An arginine on a loop of ribosome maturation factor RimP, from Planctomycetota, stands beside a patch of strands where this nanobody is modelled to sit. Every structure here is computed, and each effect on binding comes from a calculation rather than an experiment.

The target: MSLRNDLEQELKRLIGTHSPTSVTVSDAGGLQLRIDFTAVDSMSCSFDQIELFVPSLQNAAFDALKKWAENLSQRIKYLLENIGPLEYDPSGGQVLIRSTPPDQLPDGTQYYEIVLSSQSGGNFSLRRYQSVKGQPGRNPVEITVTHEVLLKLADDLVDTVP

The starting nanobody: QVQLVESGGGSVQPGGSLRLSCVVSGYTYSISYMGWFRQVPGKGLEWVSGINLNSGSTYYADSVKGRFTISQDNAKNTVYLQMNSLKPEDTAMYYCAAASGFTTFPSAIDYWGKGTQVTVSS

Here is the predicted structure of the unmutated complex.
């Protein structure tokens, strides 16, 4: 059974939710997609993060993560910001992907951040952050997309897994 | 607001041990990962170790694997770094770090401590 179909059913079930609700959907291959929703309505959904667990990538060679980062950066066009690899850590088994450039706001910037990892936990994570001018650090912000965009993202994640 | 306070730094001879502590106040549910970074003068930040606060999974840089142990005490909102078999190259300012998920990148850390100095010399 496809992750897309299961996620679509969860979205329908969650319409009207306005409080934090985490959902995990899985496929027969052991892929697990977790989404930490904050709200779901009939047209759109908001969430804090998306994680994908990919059992075959635990302790995988770094080249697999590099290829995945390239594929995702080419595939994911529907978030209205270009994304691309920013930093590589072969010894830590991670690749950092960010909006290039960040979205400019009156008081700072916002950007998507993807981390790919060969460690346990989330092998893929997507979050959005805000940096406020004149303040150190950054704050997580929720992501809001249509149901169709979220379903397309799920398909692209599954189709690009190395 | 989240604050991270490190302690336990100091001077030690090669082969010695130190235990660093990081106390978290103002904790939020968005923090699920804590770790340690270090900085040698004239160099960038280097990831050392981390722990997933929910699962207890631990992570180590190759340069410290087998010598350092990270652990948590949830009752005290504290993360520890036990550093054994210390070498002169471990000399650095050590920073506690917190984020919403595992990362080895300084730029992906949400909250930083002020740092505690570790010096390993004869």
């Amino acid at each position: 059974m496809s992750l897309r179909n299961d996620l679509e059913q969860e979205l329908k079930r969650l319409i009207g939710t306005h409080s934090p609700t985490s959902v995990t959907v899985s496929d027969a291959g052991g892929l697990q997609l977790r989404i930490d929703f904050t709200a779901v309505d009939s047209m759109s959904c908001s969430f804090d993060q998306i994680e994908l667990f990919v059992p075959s990538l635990q302790n995988a060679a770094f080249d697999a993560l590099k290829k995945w980062a390239e594929n995702l950066s080419q595939r994911i066009k529907y978030l209205l910001e270009n994304i691309g690899p920013l930093e590589y850590d072969p010894s830590g088994g991670q690749v950092l992907i960010r909006s290039t450039p960040p979205d400019q706001l009156p008081d700072g910037t916002q950007y998507y951040e993807i981390v790919l990892s060969s460690q346990s936990g989330g092998n893929f994570s997507l979050r959005r952050y805000q940096s406020v001018k004149g303040q150190p650090g950054r704050n997580p912000v929720e992501i809001t997309v249509t149901h169709e965009v979220l379903l397309k993202l799920a398909d692209d994640l599954v189709d690009t897994v190395p | 607001q989240v604050q991270l306070v490190e302690s336990g730094g100091g001077s030690v001879q090669p082969g010695g041990s130190l235990r660093l502590s990081c106390v978290v106040s103002g904790y939020t549910y968005s923090i699920s990962y804590m770790g340690w970074f270090r900085q040698v003068p004239g160099k960038g930040l280097e990831w050392v170790s981390g722990i997933n606060l929910n699962s207890g999974s631990t992570y180590y840089a190759d340069s410290v694997k087998g010598r350092f142990t990270i652990s948590q005490d949830n009752a005290k909102n504290t993360v520890y770094l036990q550093m054994n078999s210390l070498k002169p190259e471990d000399t650095a300012m050590y920073y506690c770090a917190a984020a919403s998920g595992f990362t080895t990148f300084p730029s992906a850390i949400d909250y930083w401590g002020k740092g505690t100095q570790v010096t390993v010399s004869s």

Numbering runs sequentially along each chain, not by an antibody scheme. Substitutions are always in the binder, and lie in CDR3 unless noted.

## Round 1: S57P, F102Y

In CDR2, S57 has no lasting target contact, while F102 rests against target Q94 and Q119. How is predicted binding affected by S57P with F102Y?

Result: Very negatively. The variant has no reliable placement on RimP. Proline may strain CDR2, or the added hydroxyl may fit poorly.

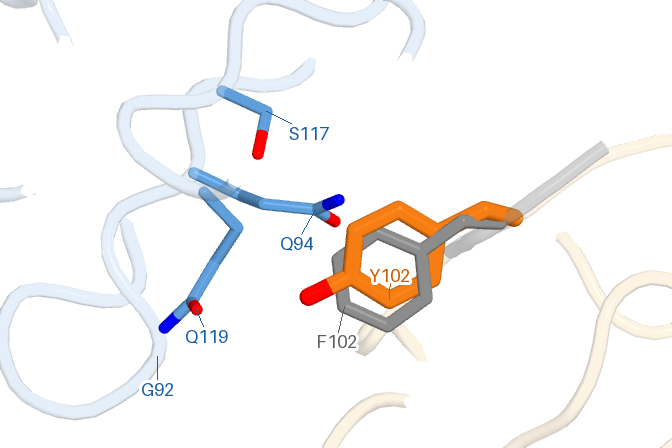
F102Y near target G92, Q94, S117 and Q119, with the old side chain gray, the new one orange and target residues blue. In every panel, a dashed line is a polar contact in that particular model; the text counts only contacts that most of the models share.

## Round 2: F105Y, A108V

F105 lies across target E87, Y88, D89, Q94, V95 and L96, and A108's backbone hydrogen-bonds to target R138. Is the F105Y, A108V variant predicted to bind more tightly than the running best?

Result: No; modelled binding is far weaker, and the placement is uncertain. A hydroxyl may be unwelcome on such a surrounded ring, though valine could also be responsible.

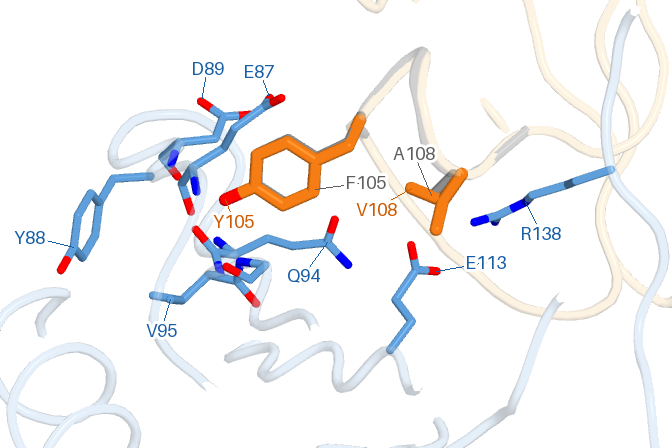
F105Y and A108V overlaid on the earlier pose, near target E87, Q94, L96 and R138.

## Round 3: T104W, S107P, A108I

T104 hydrogen-bonds to target D89 and Q94, while the backbones of S107 and A108 bond to target R98 and R138. Do T104W, S107P and A108I reduce predicted affinity?

Result: Yes, it seems to fall sharply, and no dependable pose emerges. Tryptophan removes threonine's hydroxyl and proline restricts the backbone, so either could unsettle the loop.

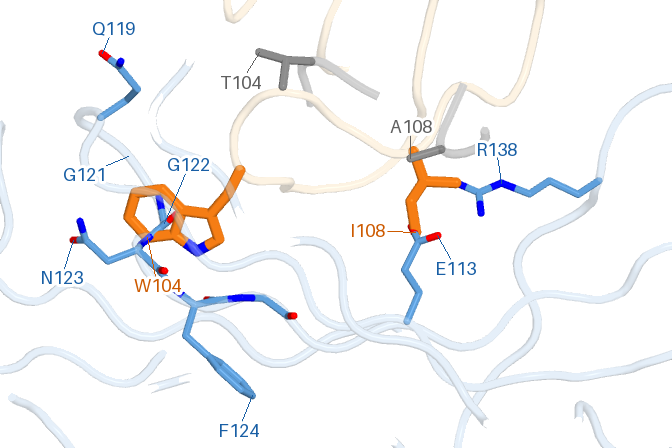
T104W and A108I overlaid on the earlier pose, near target E113, Q119, F124 and R138.

## Round 4: G101T, S107D, I109Y

G101 and I109 only graze target R127 and R138, respectively, and S107 bonds to target R98. Would G101T, S107D and I109Y be a step backward?

Result: Yes, predicted binding worsens greatly, with no trustworthy pose. Aspartate might be repelled by target E87, although the other substitutions cloud that inference.

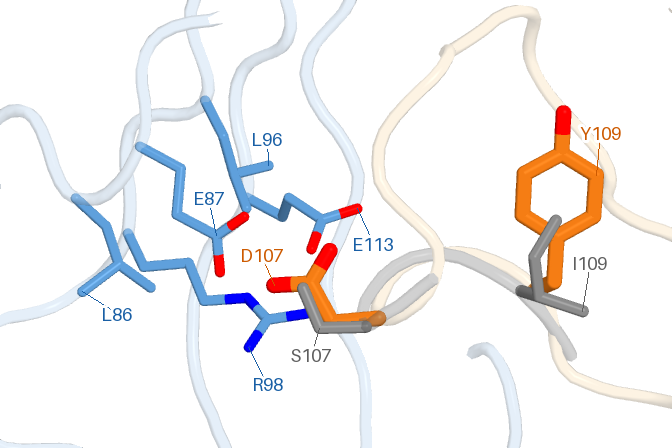
S107D and I109Y overlaid on the earlier pose, near target E87, L96, R98 and E113.

## Round 5: S100N, D110S

S100 touches target R127 and hydrogen-bonds to it and to Y129. D110 forms a salt bridge with target R138. How do S100N and D110S affect modelled binding?

Result: Positively, and both carry forward. N100 keeps the bonds and also leans on Y129, S110 hydrogen-bonds to R138, and binder Y111 gains a bond to target N139. The broader contact may outweigh the lost salt bridge.

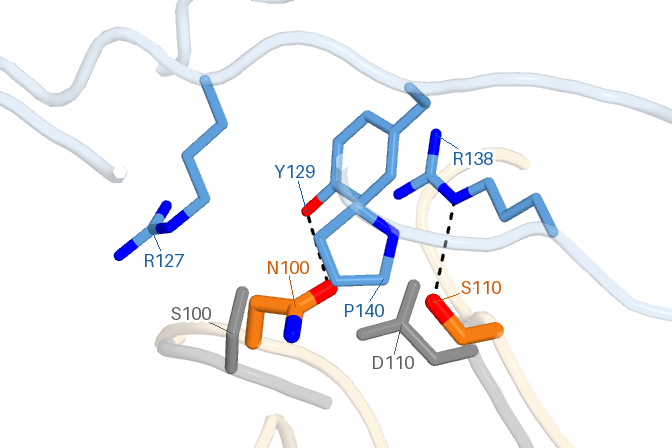
S100N and D110S beside target R127, Y129, R138 and P140.

## Round 6: S107R, S110N

S107 now hydrogen-bonds to target E87 as well as R98, and S110 to target R138. Is the S107R, S110N variant expected to bind more tightly than the running best?

Result: Yes, it is predicted to, and both substitutions stay. R107 stretches over target L86, L96 and R98, keeps its backbone bond and forms a salt bridge with E87. N110 still bonds to R138. The added packing and charge pairing plausibly offset having R98's positive charge nearby.

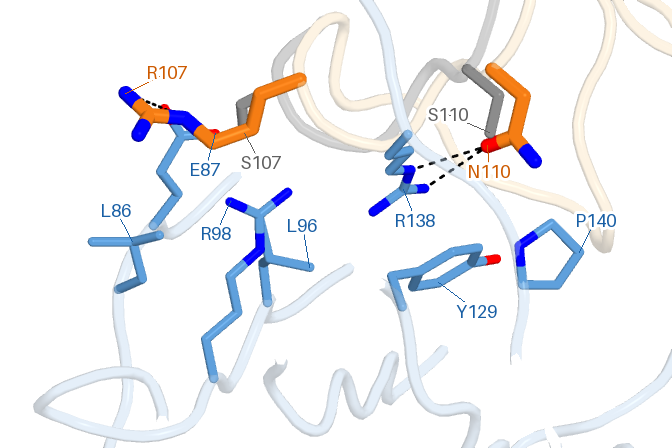
S107R and S110N among target L86, E87, L96, R98 and R138.

## Round 7: Y59L, F102Y

In CDR2, Y59 touches target S120 and hydrogen-bonds to its backbone. F102 contacts target Q119. Do Y59L and F102Y lower computed affinity?

Result: Yes, it seems to drop steeply. L59 touches Q119 but cannot make the side-chain hydrogen bond, and Y102 shifts to target Q94 and S120. The missing bond may matter, but F102Y also features in round 1's loss.

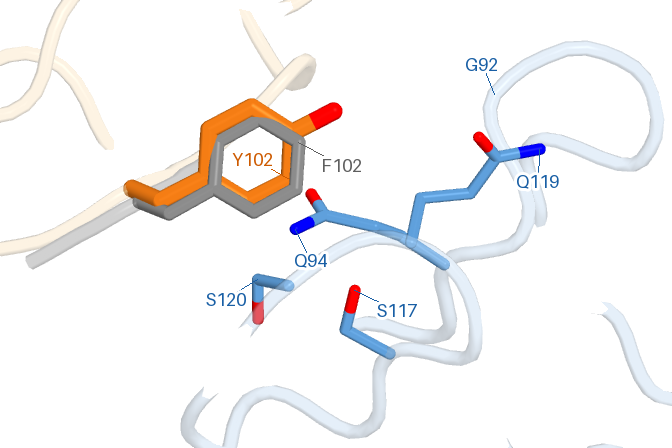
F102Y near target Q94, Q119 and S120.

## Round 8: N100E, F102M

N100 touches and hydrogen-bonds to target R127 and Y129, and F102 meets target Q119. Would N100E with F102M set this binder back?

Result: Yes, predicted binding is much worse, and the docking is unreliable. Glutamate might seem a natural partner for R127, but a nearby opposite charge does not ensure a fit. Losing the phenyl ring could equally be the cause.

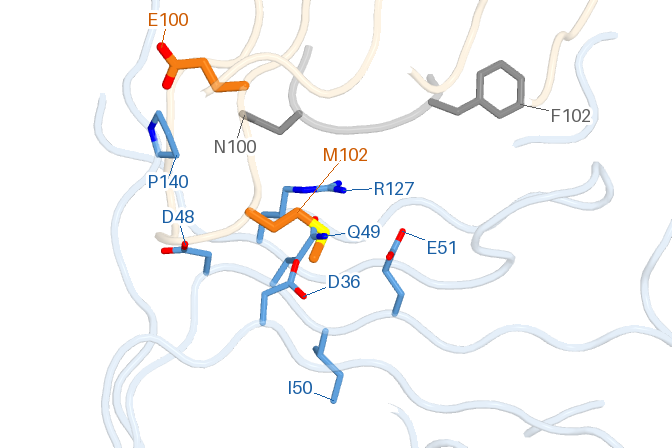
N100E and F102M overlaid on the earlier pose, with target D48, E51, R127 and P140.

## Round 9: F102M, N110D

F102 sits against target Q119, and N110 hydrogen-bonds to target R138. How is predicted binding affected by F102M and N110D?

Result: Very negatively. M102 keeps the Q119 contact and adds a backbone bond to target Q94, and D110 restores the salt bridge. Binder Y59 also reaches Q119, but N100 loses its hold on target Y129, which may cost more than these gains repay.

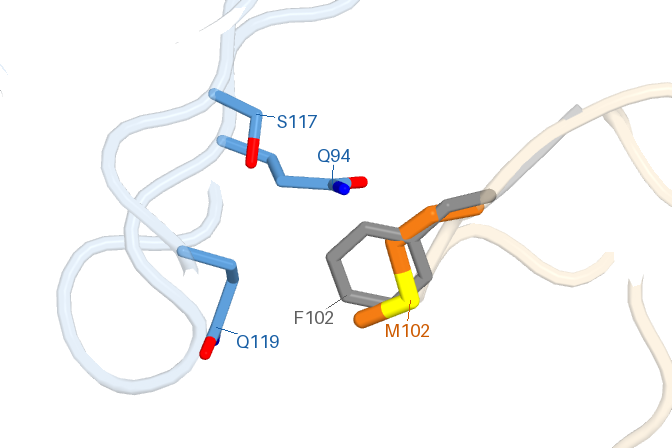
F102M beside target Q94, S117 and Q119.

## Round 10: Y59W, G101R, I109M

Y59 in CDR2 bonds to the backbone of target S120, while G101 and I109 merely brush target R127 and R138. Is the Y59W, G101R, I109M variant modelled to bind more tightly than the running best?

Result: Yes, tighter binding is predicted, and all three are kept. W59 retains the backbone bond, adds another to S120 and lies against target Q119. R101 rests on target V115 and S125, hydrogen-bonding to S125 and the backbones of G121 and G122. M109 remains marginal. Binder S30 meets target P140, while N100 loses its backbone bond to R127. Arginine's reach into unused space probably helps, though its share is not isolated.

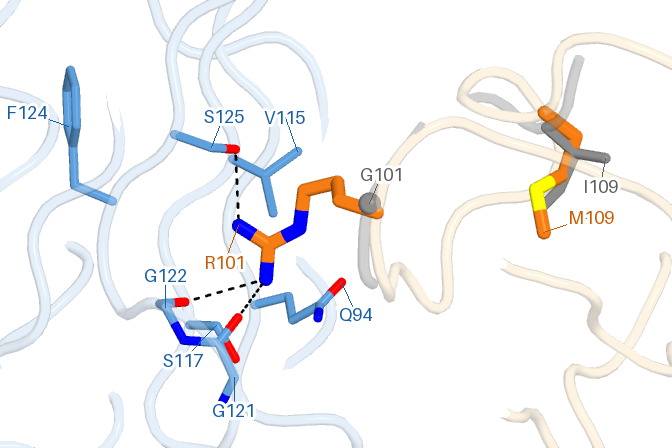
G101R and I109M with target V115, G121, G122 and S125.

## Round 11: N110P, Y111F

N110 now grips target R138 through packing and hydrogen bonds, one backbone to backbone. Y111 bonds to target N139. Do N110P and Y111F reduce expected affinity?

Result: Yes, it seems to decrease greatly. P110 only skims target G137 and R138, F111 has no stable contact, and binder S30, R101 and R107 each lose an interaction. Removing the backbone NH, amide and hydroxyl likely releases this target loop.

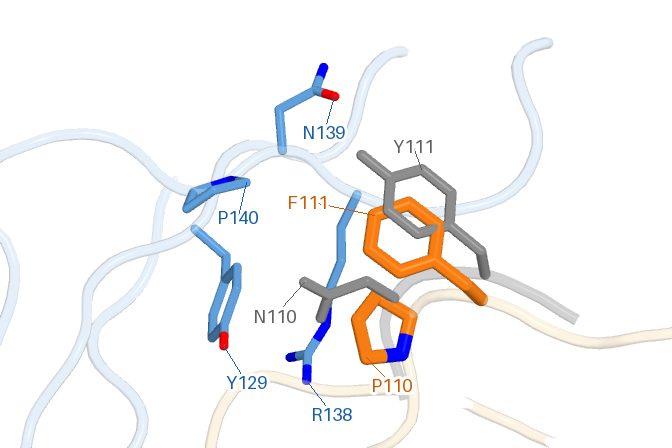
N110P and Y111F near target Y129, R138, N139 and P140.

## Round 12: M109L, N110W, Y111L

M109 grazes target R138, N110 bonds to it, and Y111 bonds to target N139. Would M109L, N110W and Y111L be a step backward?

Result: Yes, computed binding worsens severely. The nanobody docks differently, with L109 and W110 around target S44 and T144, and L111 making no lasting contact. Losing the polar anchors may explain the move.

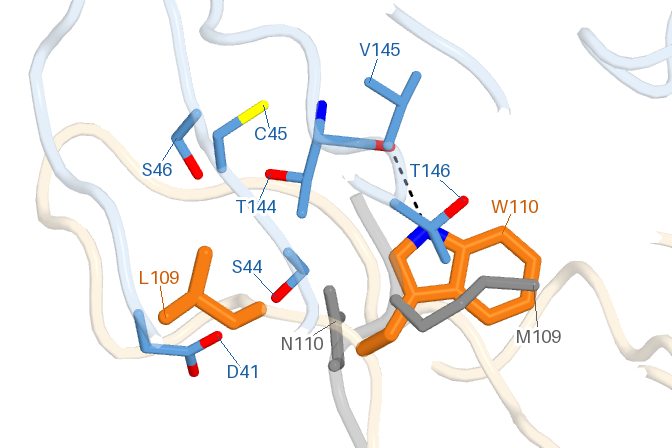
M109L and N110W near target D41, S44, T144 and T146, with the old binder overlaid on the new pose.

## Round 13: R101H, T104R

R101 reaches target V115, G121, G122 and S125, and T104 bonds to target D89 and Q94. How do R101H and T104R affect predicted binding?

Result: Negatively. H101 bonds to target R127 and Y129 instead. R104 forms a salt bridge with D89 and touches target G92, but gives up Q94. Binder W59, N100 and F102 also lose contacts, suggesting that the new bonds fail to replace the old network.

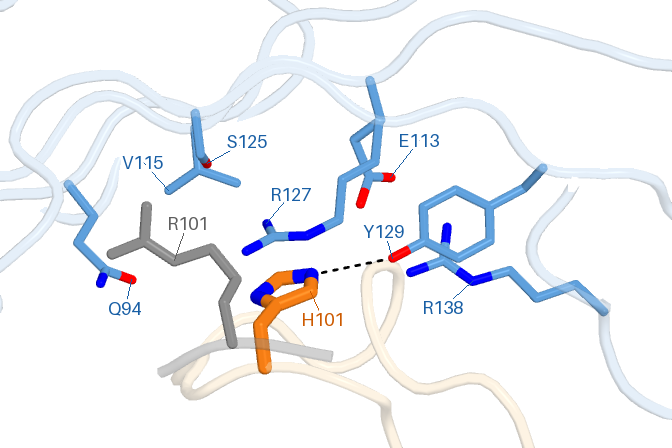
R101H among target V115, S125, R127 and Y129.

## Round 14: S30R, A108T

In CDR1, S30 touches target P140, and A108's backbone bonds to target R138. Is the S30R, A108T variant predicted to bind more tightly than the running best?

Result: No, modelled binding is essentially unchanged, so neither is kept. R30 adds a bond to P140's backbone, and T108 adds packing against target L96 and E113. Contacts also shift at binder N100, F102 and T103. The contacts do not explain the lack of gain.

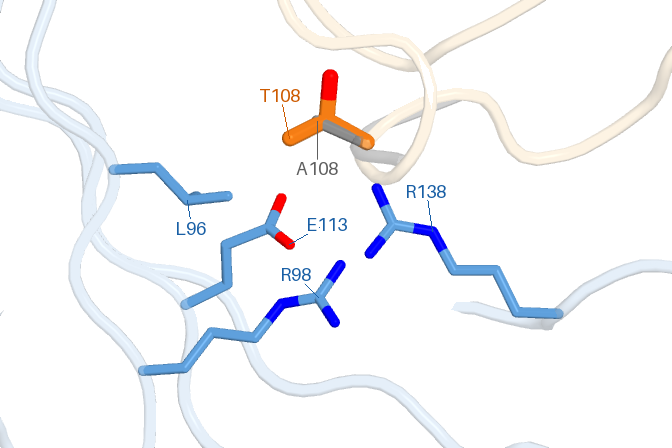
A108T near target L96, R98, E113 and R138.

## Round 15: N100K, F102L, T104V

N100 contacts target R127 and Y129, F102 meets target Q119, and T104 bonds to target D89 and Q94. Do N100K, F102L and T104V reduce predicted affinity?

Result: Yes, it seems to plunge, leaving no credible pose. Valine mimics threonine's shape without its hydroxyl, lysine may be repelled by R127, and leucine lacks the ring. Any could contribute.

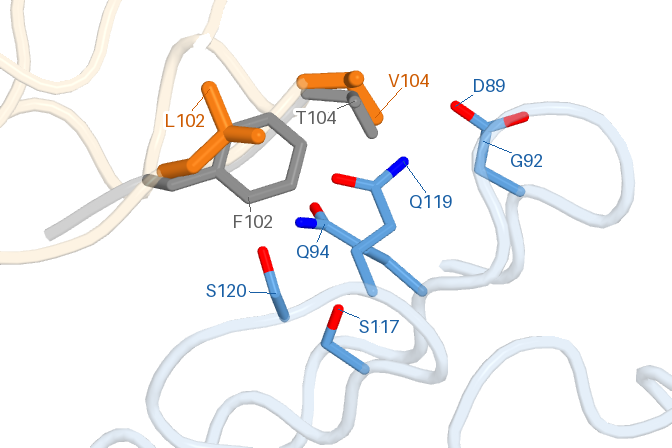
F102L and T104V near target D89, Q94, Q119 and S120.

## Round 16: N100P, Y111I

N100 hydrogen-bonds to target Y129, and Y111 to target N139. Would N100P with Y111I set this binder back?

Result: Yes, predicted binding is far worse, and the placement is doubtful. Neither new side chain can hydrogen-bond, which probably removes both anchors.

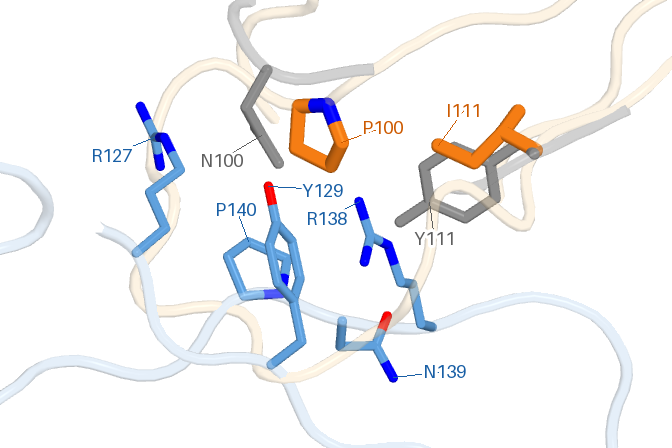
N100P and Y111I overlaid on the earlier pose, near target R127, Y129, R138 and N139.

## What this target wants

The overall best is the round 10 design, carrying Y59W, S100N, G101R, S107R, I109M and D110N. It has a confidently modelled interface and is predicted to bind far better than the start.

Its sequence: QVQLVESGGGSVQPGGSLRLSCVVSGYTYSISYMGWFRQVPGKGLEWVSGINLNSGSTWYADSVKGRFTISQDNAKNTVYLQMNSLKPEDTAMYYCAAANRFTTFPRAMNYWGKGTQVTVSS

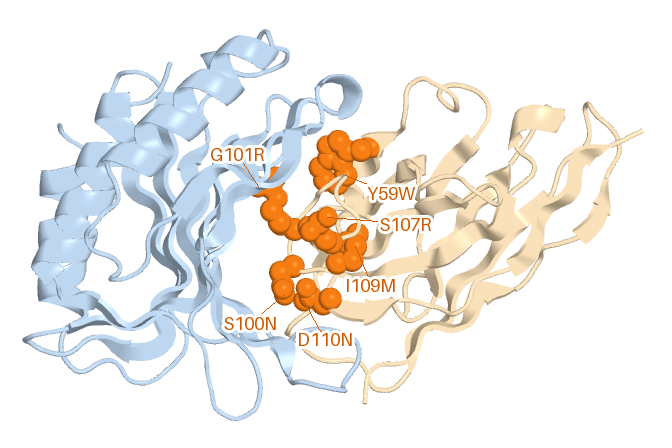
The whole final complex, with the target pale blue, the binder pale orange and side chains that differ from the start as orange spheres.

The predictions favor a CDR3 that keeps phenylalanine at 102 against target Q119 and at 105 across the target's strands, with threonine at 104 bonding to target D89 and Q94. They favor arginine at 101, reaching the target's G121 and G122 backbones, and at 107, pairing with target E87. Neutral hydrogen-bonding side chains suit the rest: asparagine at 100 for target Y129, asparagine at 110 for target R138, and tyrosine at 111 for target N139. In CDR2, an aromatic hydrogen-bond donor at 59 suits target S120.

The models disfavor prolines at contacting CDR3 positions, hydrophobic replacements for polar anchors, and salt bridges gained at the expense of existing hydrogen bonds. Because substitutions always come in groups, these preferences remain inferences about individual residues.